# Editing a minibinder against a heavy metal resistance protein

Our target is a heavy metal resistance protein from Burkholderiales, possibly just one domain of it.

Target sequence: MHPSILFTALLSGPILVTAPSAALAQHAAHHPSVAPERATPYAGMQGRDIKALSPQQVADLREGKGMSLALAAELNGFPGPSHVLELADALGLSAEQRARTQQLLEQMKAQARTLGAEVIAAEGRLDALFKEHRVSRDNLLAATLQVANAQGQLRAAHLEYHLSMSELLTARQIAVYNQLRGY

Starting binder: MPIELTPEEERQARAVARYIVRAVREGRGSPRQRVLSEAARRLLARDDDGDDDDPDRREDLSQIFRWITED

Backbone model:
Amino acid sequence: MHPSILFTALLSGPILVTAPSAALAQHAAHHPSVAPERATPYAGMQGRDIKALSPQQVADLREGKGMSLALAAELNGFPGPSHVLELADALGLSAEQRARTQQLLEQMKAQARTLGAEVIAAEGRLDALFKEHRVSRDNLLAATLQVANAQGQLRAAHLEYHLSMSELLTARQIAVYNQLRGY
Amino acid sequence: MPIELTPEEERQARAVARYIVRAVREGRGSPRQRVLSEAARRLLARDDDGDDDDPDRREDLSQIFRWITED
């Protein structure tokens, strides 16, 4: 196999470290990183099952990962359950607050997994309209709105737990949280 | 001037000190945390020496606790 063919096929990718195996025992380990300019963005991505979602994005959605969905809460003074639990001693959480925070974290993860699957399904349906050449102006609008609604519900679920968390913490605990996080 | 801390407040200040030292060591400490890191390190180093009446220990605890209670 010849990576140079794949390099050609991967012109959209960063030009890999130009190089090595073959002849390059003599190569100068000297490799410019490179690829400041790519001629074909997106090349290679056509092999995805759902073209708009990377394999990592699909995995994160299935696992209920945060995916930066709650930054509007986190960075404006509404802490989330995960980091609050990590800082439980520094925040002086009571036993009751710790237990409730753990419960909120588990509920958030379960709900995020369910809604993440719905995002994947909605994106899959949109992708299928194009893949199968069934798209029309009417069904395009309907499918894109379904994706937006699924994405909105997932983001709202993450943000909602930051709201619940802020109701559980005292104003002083929230202030300490922000100082510790550097906000 | 040292503050008298309850055992709970002292435990909290120690947890904050551990967090500050870790954050600064990992290169993510805020400017205020970097200023406090010497007090935090001194406090944690004295944990093995166990002298609760050490004035320097009480001052380091107070410095950290004042920070987490100021606006």

Every structure and binding effect here is a computed prediction, and none has been measured.

## Val16 to Asp, Glu70 to Thr

We begin with two edits, which together are predicted to diminish binding sharply. In our template, the best design so far, Val16 on the first helix rests against target Ala90 and Leu180, while Glu70 grazes target Gln179. The variant has no reliable placement, plausibly because burying a charge against nonpolar residues is costly.

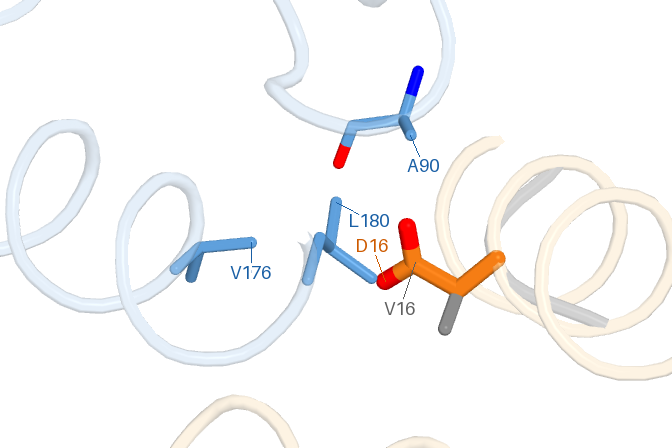
Val16 to Asp on the template's pose, old side chain gray, new orange, and target Ala90, Val176 and Leu180 blue. Throughout, dashed lines are the polar contacts of just the one model drawn; the discussion ignores those that don't recur across predictions.

## Gln12 to Phe, Thr69 to Glu, Glu70 to Ser

Predicted affinity is much lower, with no dependable pose. The template's Gln12, on the first helix, hydrogen-bonds to the backbone of target Ala90, which a phenyl ring cannot do. Thr69 and Glu70 only skim the target, making position 12 the likeliest culprit.

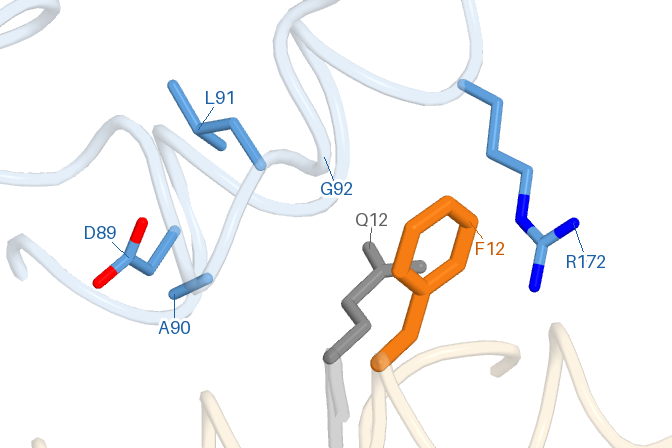
Gln12 to Phe near target Asp89, Ala90 and Gly92.

## Gln12 to Trp, Trp67 to Asn, Ile68 to Leu

This variant is expected to reduce affinity greatly, and its placement is uncertain. Besides replacing Gln12, it alters the third helix, where Trp67 covers target Gln179 and Leu180, and Ile68 meets target Val176. Small, polar asparagine probably cannot replace that ring.

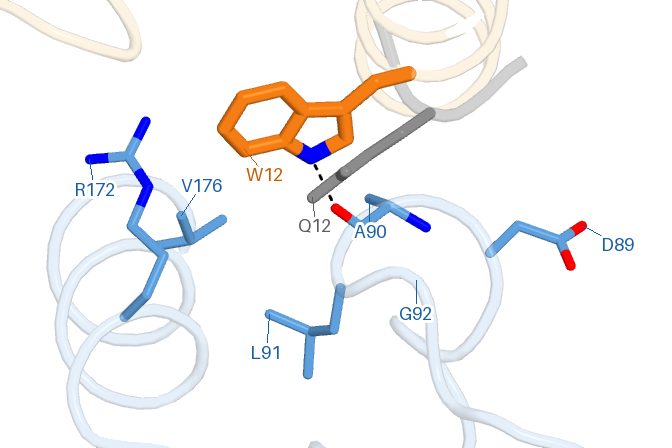
Gln12 to Trp near target Ala90, Leu91 and Gly92.

## Gln12 to Tyr, Gln33 to Ile, Ile68 to Leu

Again, predicted affinity is far lower, and no convincing complex forms. From the second helix, the template's Gln33 hydrogen-bonds to the target backbone at Gln179 and Leu180. Isoleucine has no polar group for that job, though the other edits may share the blame.

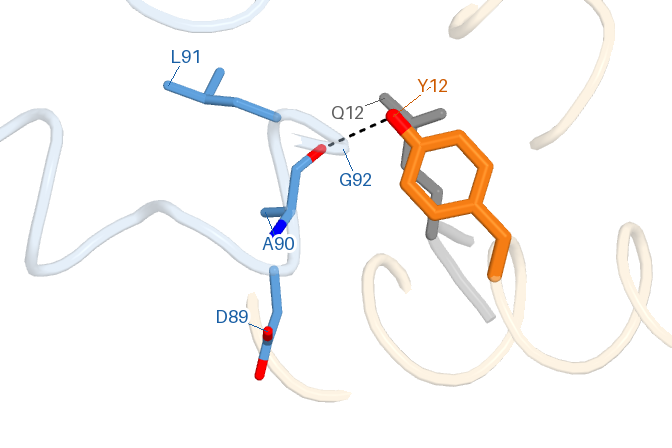
Gln12 to Tyr near target Asp89, Ala90 and Gly92.

## Ala15 to Arg, Gln33 to Glu, Ile68 to Met

These edits are predicted to diminish binding severely, leaving the pose unresolved. Ala15, on the first helix, lies against target Asp89 and Ala90, where arginine may not fit. Glutamate, meanwhile, cannot donate hydrogen bonds to backbone carbonyls as glutamine can.

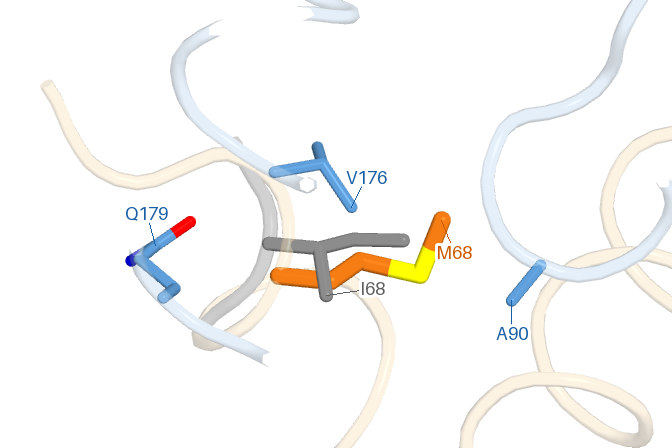
Ile68 to Met on the template's pose, with target Ala90, Val176 and Gln179.

## Tyr19 to Ser, Ser30 to Pro, Ile68 to Phe

Here we expect greatly reduced affinity, with no trustworthy placement. The template's Tyr19 extends from the first helix onto target Leu87 and Leu180, hydrogen-bonding to the latter's backbone. Serine is presumably too short for either role, and proline may also constrain the binder's loop.

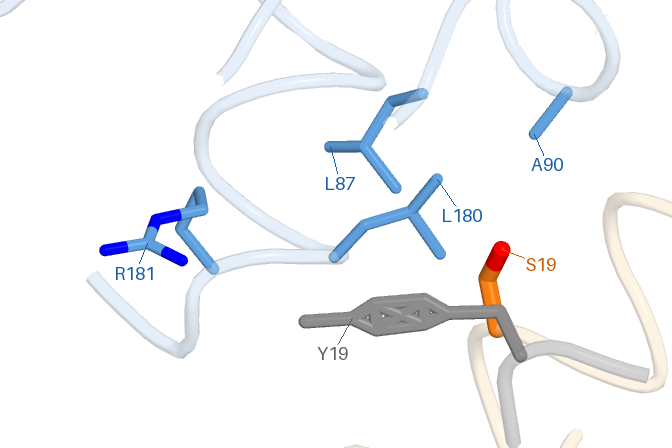
Tyr19 to Ser near target Leu87 and Leu180.

## Gln33 to Phe, Ile68 to Tyr

With these two rings, predicted affinity is much lower and the pose is unreliable. Phenylalanine cannot make Gln33's hydrogen bonds, and tyrosine may be too bulky for Ile68's spot against target Val176.

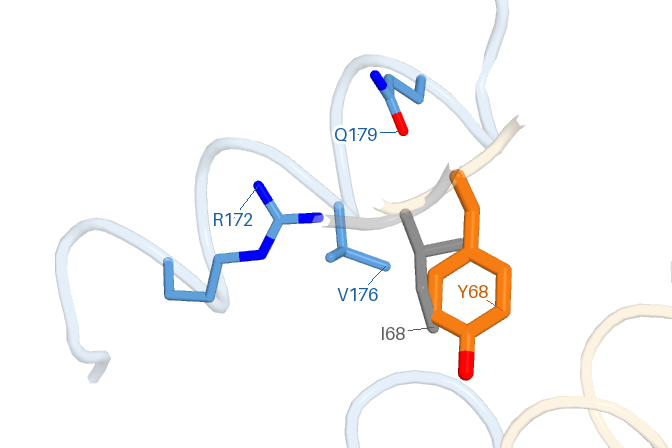
Ile68 to Tyr near target Arg172, Val176 and Gln179.

## Ala15 to Leu, Gln33 to Lys, Ile68 to Leu

This combination is predicted to diminish binding steeply, without a settled pose. Lysine can donate hydrogen bonds, but differs from glutamine in reach and charge. Leu15 may crowd target Ala90, and Leu68 reshapes the surface facing target Val176. We cannot separate these effects.

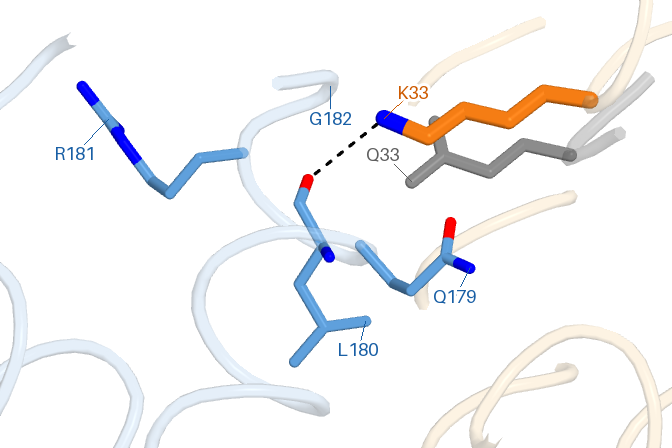
Gln33 to Lys near target Gln179, Leu180 and Arg181.

## Ala15 to Gly, Phe65 to Tyr, Trp67 to Tyr

This variant is predicted to boost binding, and becomes the template. Tyr67 retains tryptophan's packing on target Gln179 and Leu180, along with the hydrogen bond from its own backbone to Gln179. Position 65 still makes no lasting contact. Gly15 only brushes target Asp89 and Ala90, while binder Arg18 gains a salt bridge to Asp89. Perhaps glycine makes room for that pairing, but no edit is tested alone.

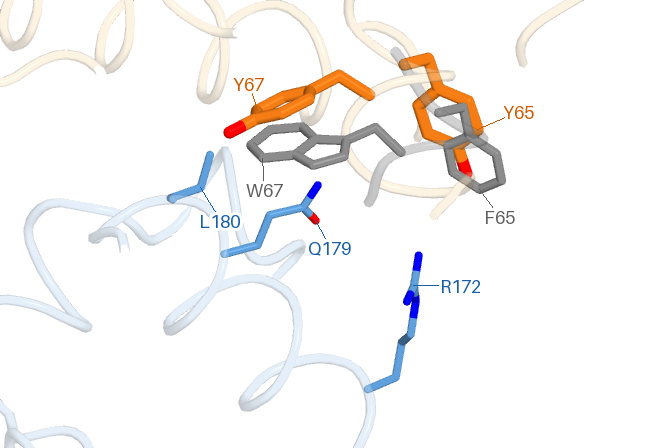
Trp67 to Tyr and Phe65 to Tyr, with target Gln179 and Leu180.

## Gln12 to Asn, Tyr19 to Trp

Predicted affinity is far lower, and the binder finds no dependable position. Both edits look conservative, yet asparagine may fall short of target Ala90's backbone, and tryptophan is larger than tyrosine and lacks its hydroxyl.

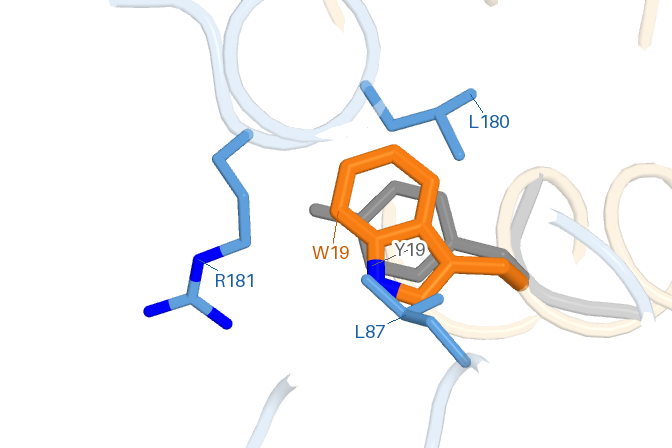
Tyr19 to Trp on the template's pose, with target Leu87, Leu180 and Arg181.

## Gly15 to Tyr, Ile68 to Tyr

The pair is expected to reduce affinity drastically, leaving no credible pose. A ring now replaces the tiny residue beside target Asp89 and Ala90, and another replaces isoleucine beside Val176. Crowding would fit the earlier results at both positions.

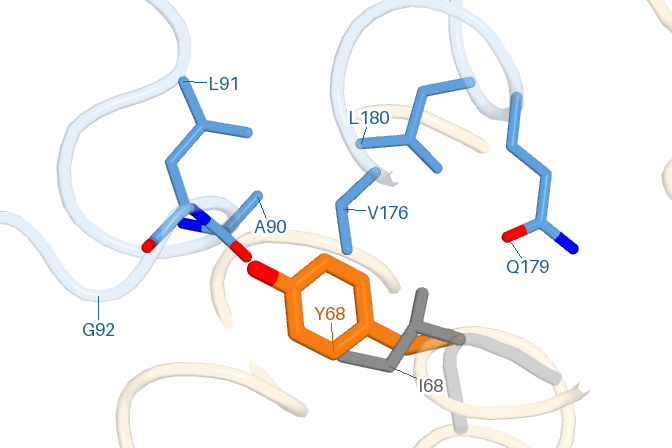
Ile68 to Tyr on the template's pose, with target Val176, Gln179 and Leu180.

## Gln33 to Arg, Glu70 to Phe

Predicted affinity is lower, although a pose survives. Arg33 bonds to the target backbone at Gln179 and Leu180, where this template's glutamine reaches only Leu180. Phe70 adds packing on target Ala175, Val176 and Gln179. But notice the first helix: Gln12 stops packing on target Ala90, and Tyr19 loses its hydrogen bond. Local gains may come at the expense of the overall fit.

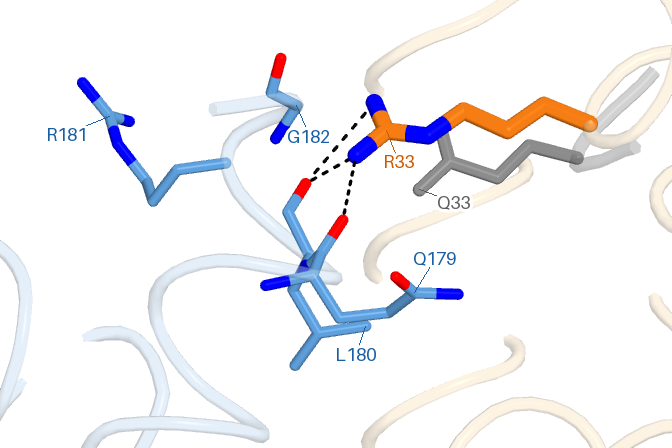
Gln33 to Arg near target Gln179 and Leu180.

## Arg22 to Lys, Asp71 to Val

These edits are expected to enhance affinity, and both carry forward. At the binder's C-terminus, aspartate makes no stable contact, whereas valine settles on target Ala175, Val176 and Gln179. Covering that largely nonpolar patch is the likely benefit, since position 22 stays off the target.

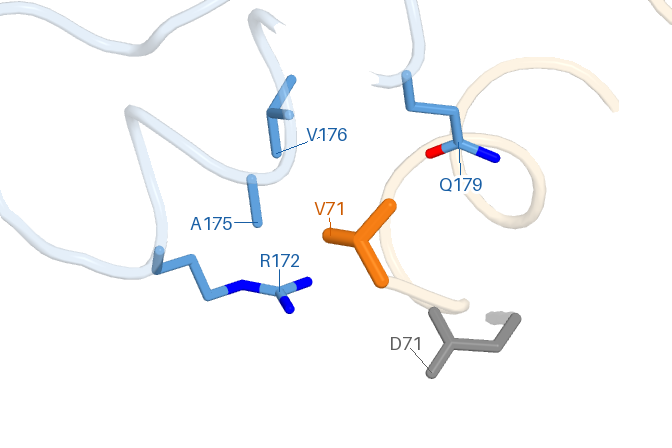
Asp71 to Val, with the old binder laid onto the new pose, near target Ala175, Val176 and Gln179.

## Lys22 to Arg, Tyr67 to Phe

This variant is predicted to diminish binding. Phe67 still covers target Gln179 and Leu180, but its backbone no longer bonds to Gln179, and binder Gln12 loses its packing on Ala90. Removing the hydroxyl may shift the pose, though Arg22, still out of contact, could contribute.

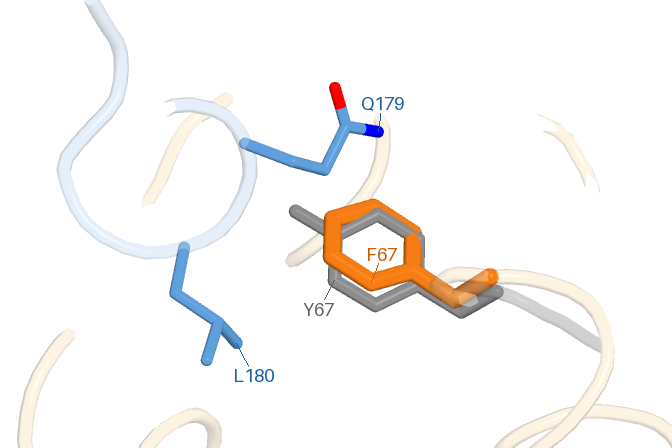
Tyr67 to Phe near target Gln179 and Leu180.

## Ser30 to Thr, Arg66 to Leu

Predicted affinity is higher, giving us a new template. In the loop, Thr30 grazes target Gly182, which this variant's parent does not steadily reach with serine. Position 66, on the third helix, remains out of contact, and Gln12 loses its packing on target Ala90. The contacts do not explain the gain.

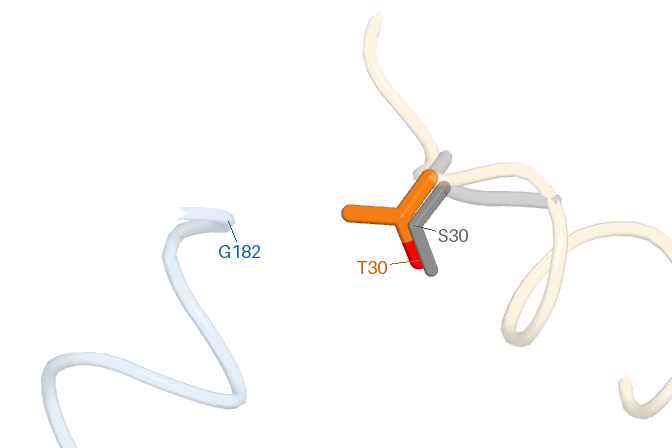
Ser30 to Thr near target Gly182.

## Asp47 to Val, Asp52 to Thr, Arg57 to Ala

Removing these three charges is expected to reduce affinity greatly. None of the positions, spanning the second helix to the third, steadily touches the target before or after. Binder Gln12 trades packing on target Gly92 for Ala90, hardly enough to explain the drop. The binder's own fold may be affected.

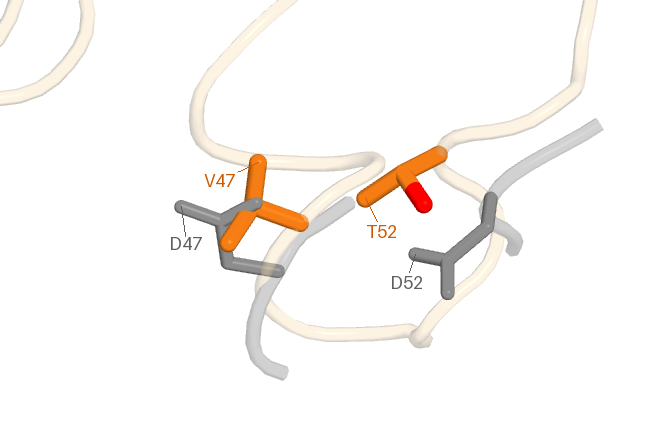
Asp47 to Val and Asp52 to Thr, with no target residue close enough to draw.

## What the predictions favor

The best design carries Gly15, Lys22, Thr30, Tyr65, Leu66, Tyr67 and Val71. Its predicted affinity is much higher than the starting binder's, and its interface is modelled with confidence.

Final binder: MPIELTPEEERQARGVARYIVKAVREGRGTPRQRVLSEAARRLLARDDDGDDDDPDRREDLSQIYLYITEV

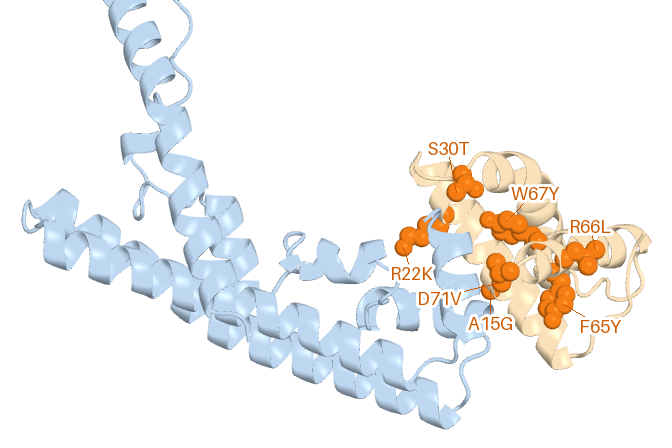
The final complex, target pale blue and binder pale orange, with changed side chains as orange spheres.

So what does this target want? The predictions favor nonpolar cover for two helical stretches. Binder Val16 and Tyr19 together cover target Leu87, Ala90 and Leu180, while the branched Ile68 and Val71 meet Val176. At position 67, they favor a ring against target Gln179, with tyrosine in the best design.

Around that core, they favor glutamines at binder positions 12 and 33, bonding to the target backbone at Ala90 and Leu180, and Arg18 pairing with target Asp89.

Because the edits come in groups, our cautions remain inferences: avoid charge at binder position 16, bulk at 15, replacing Gln12, Tyr19, Gln33 or Ile68, and stripping several charges at once, even far from the interface.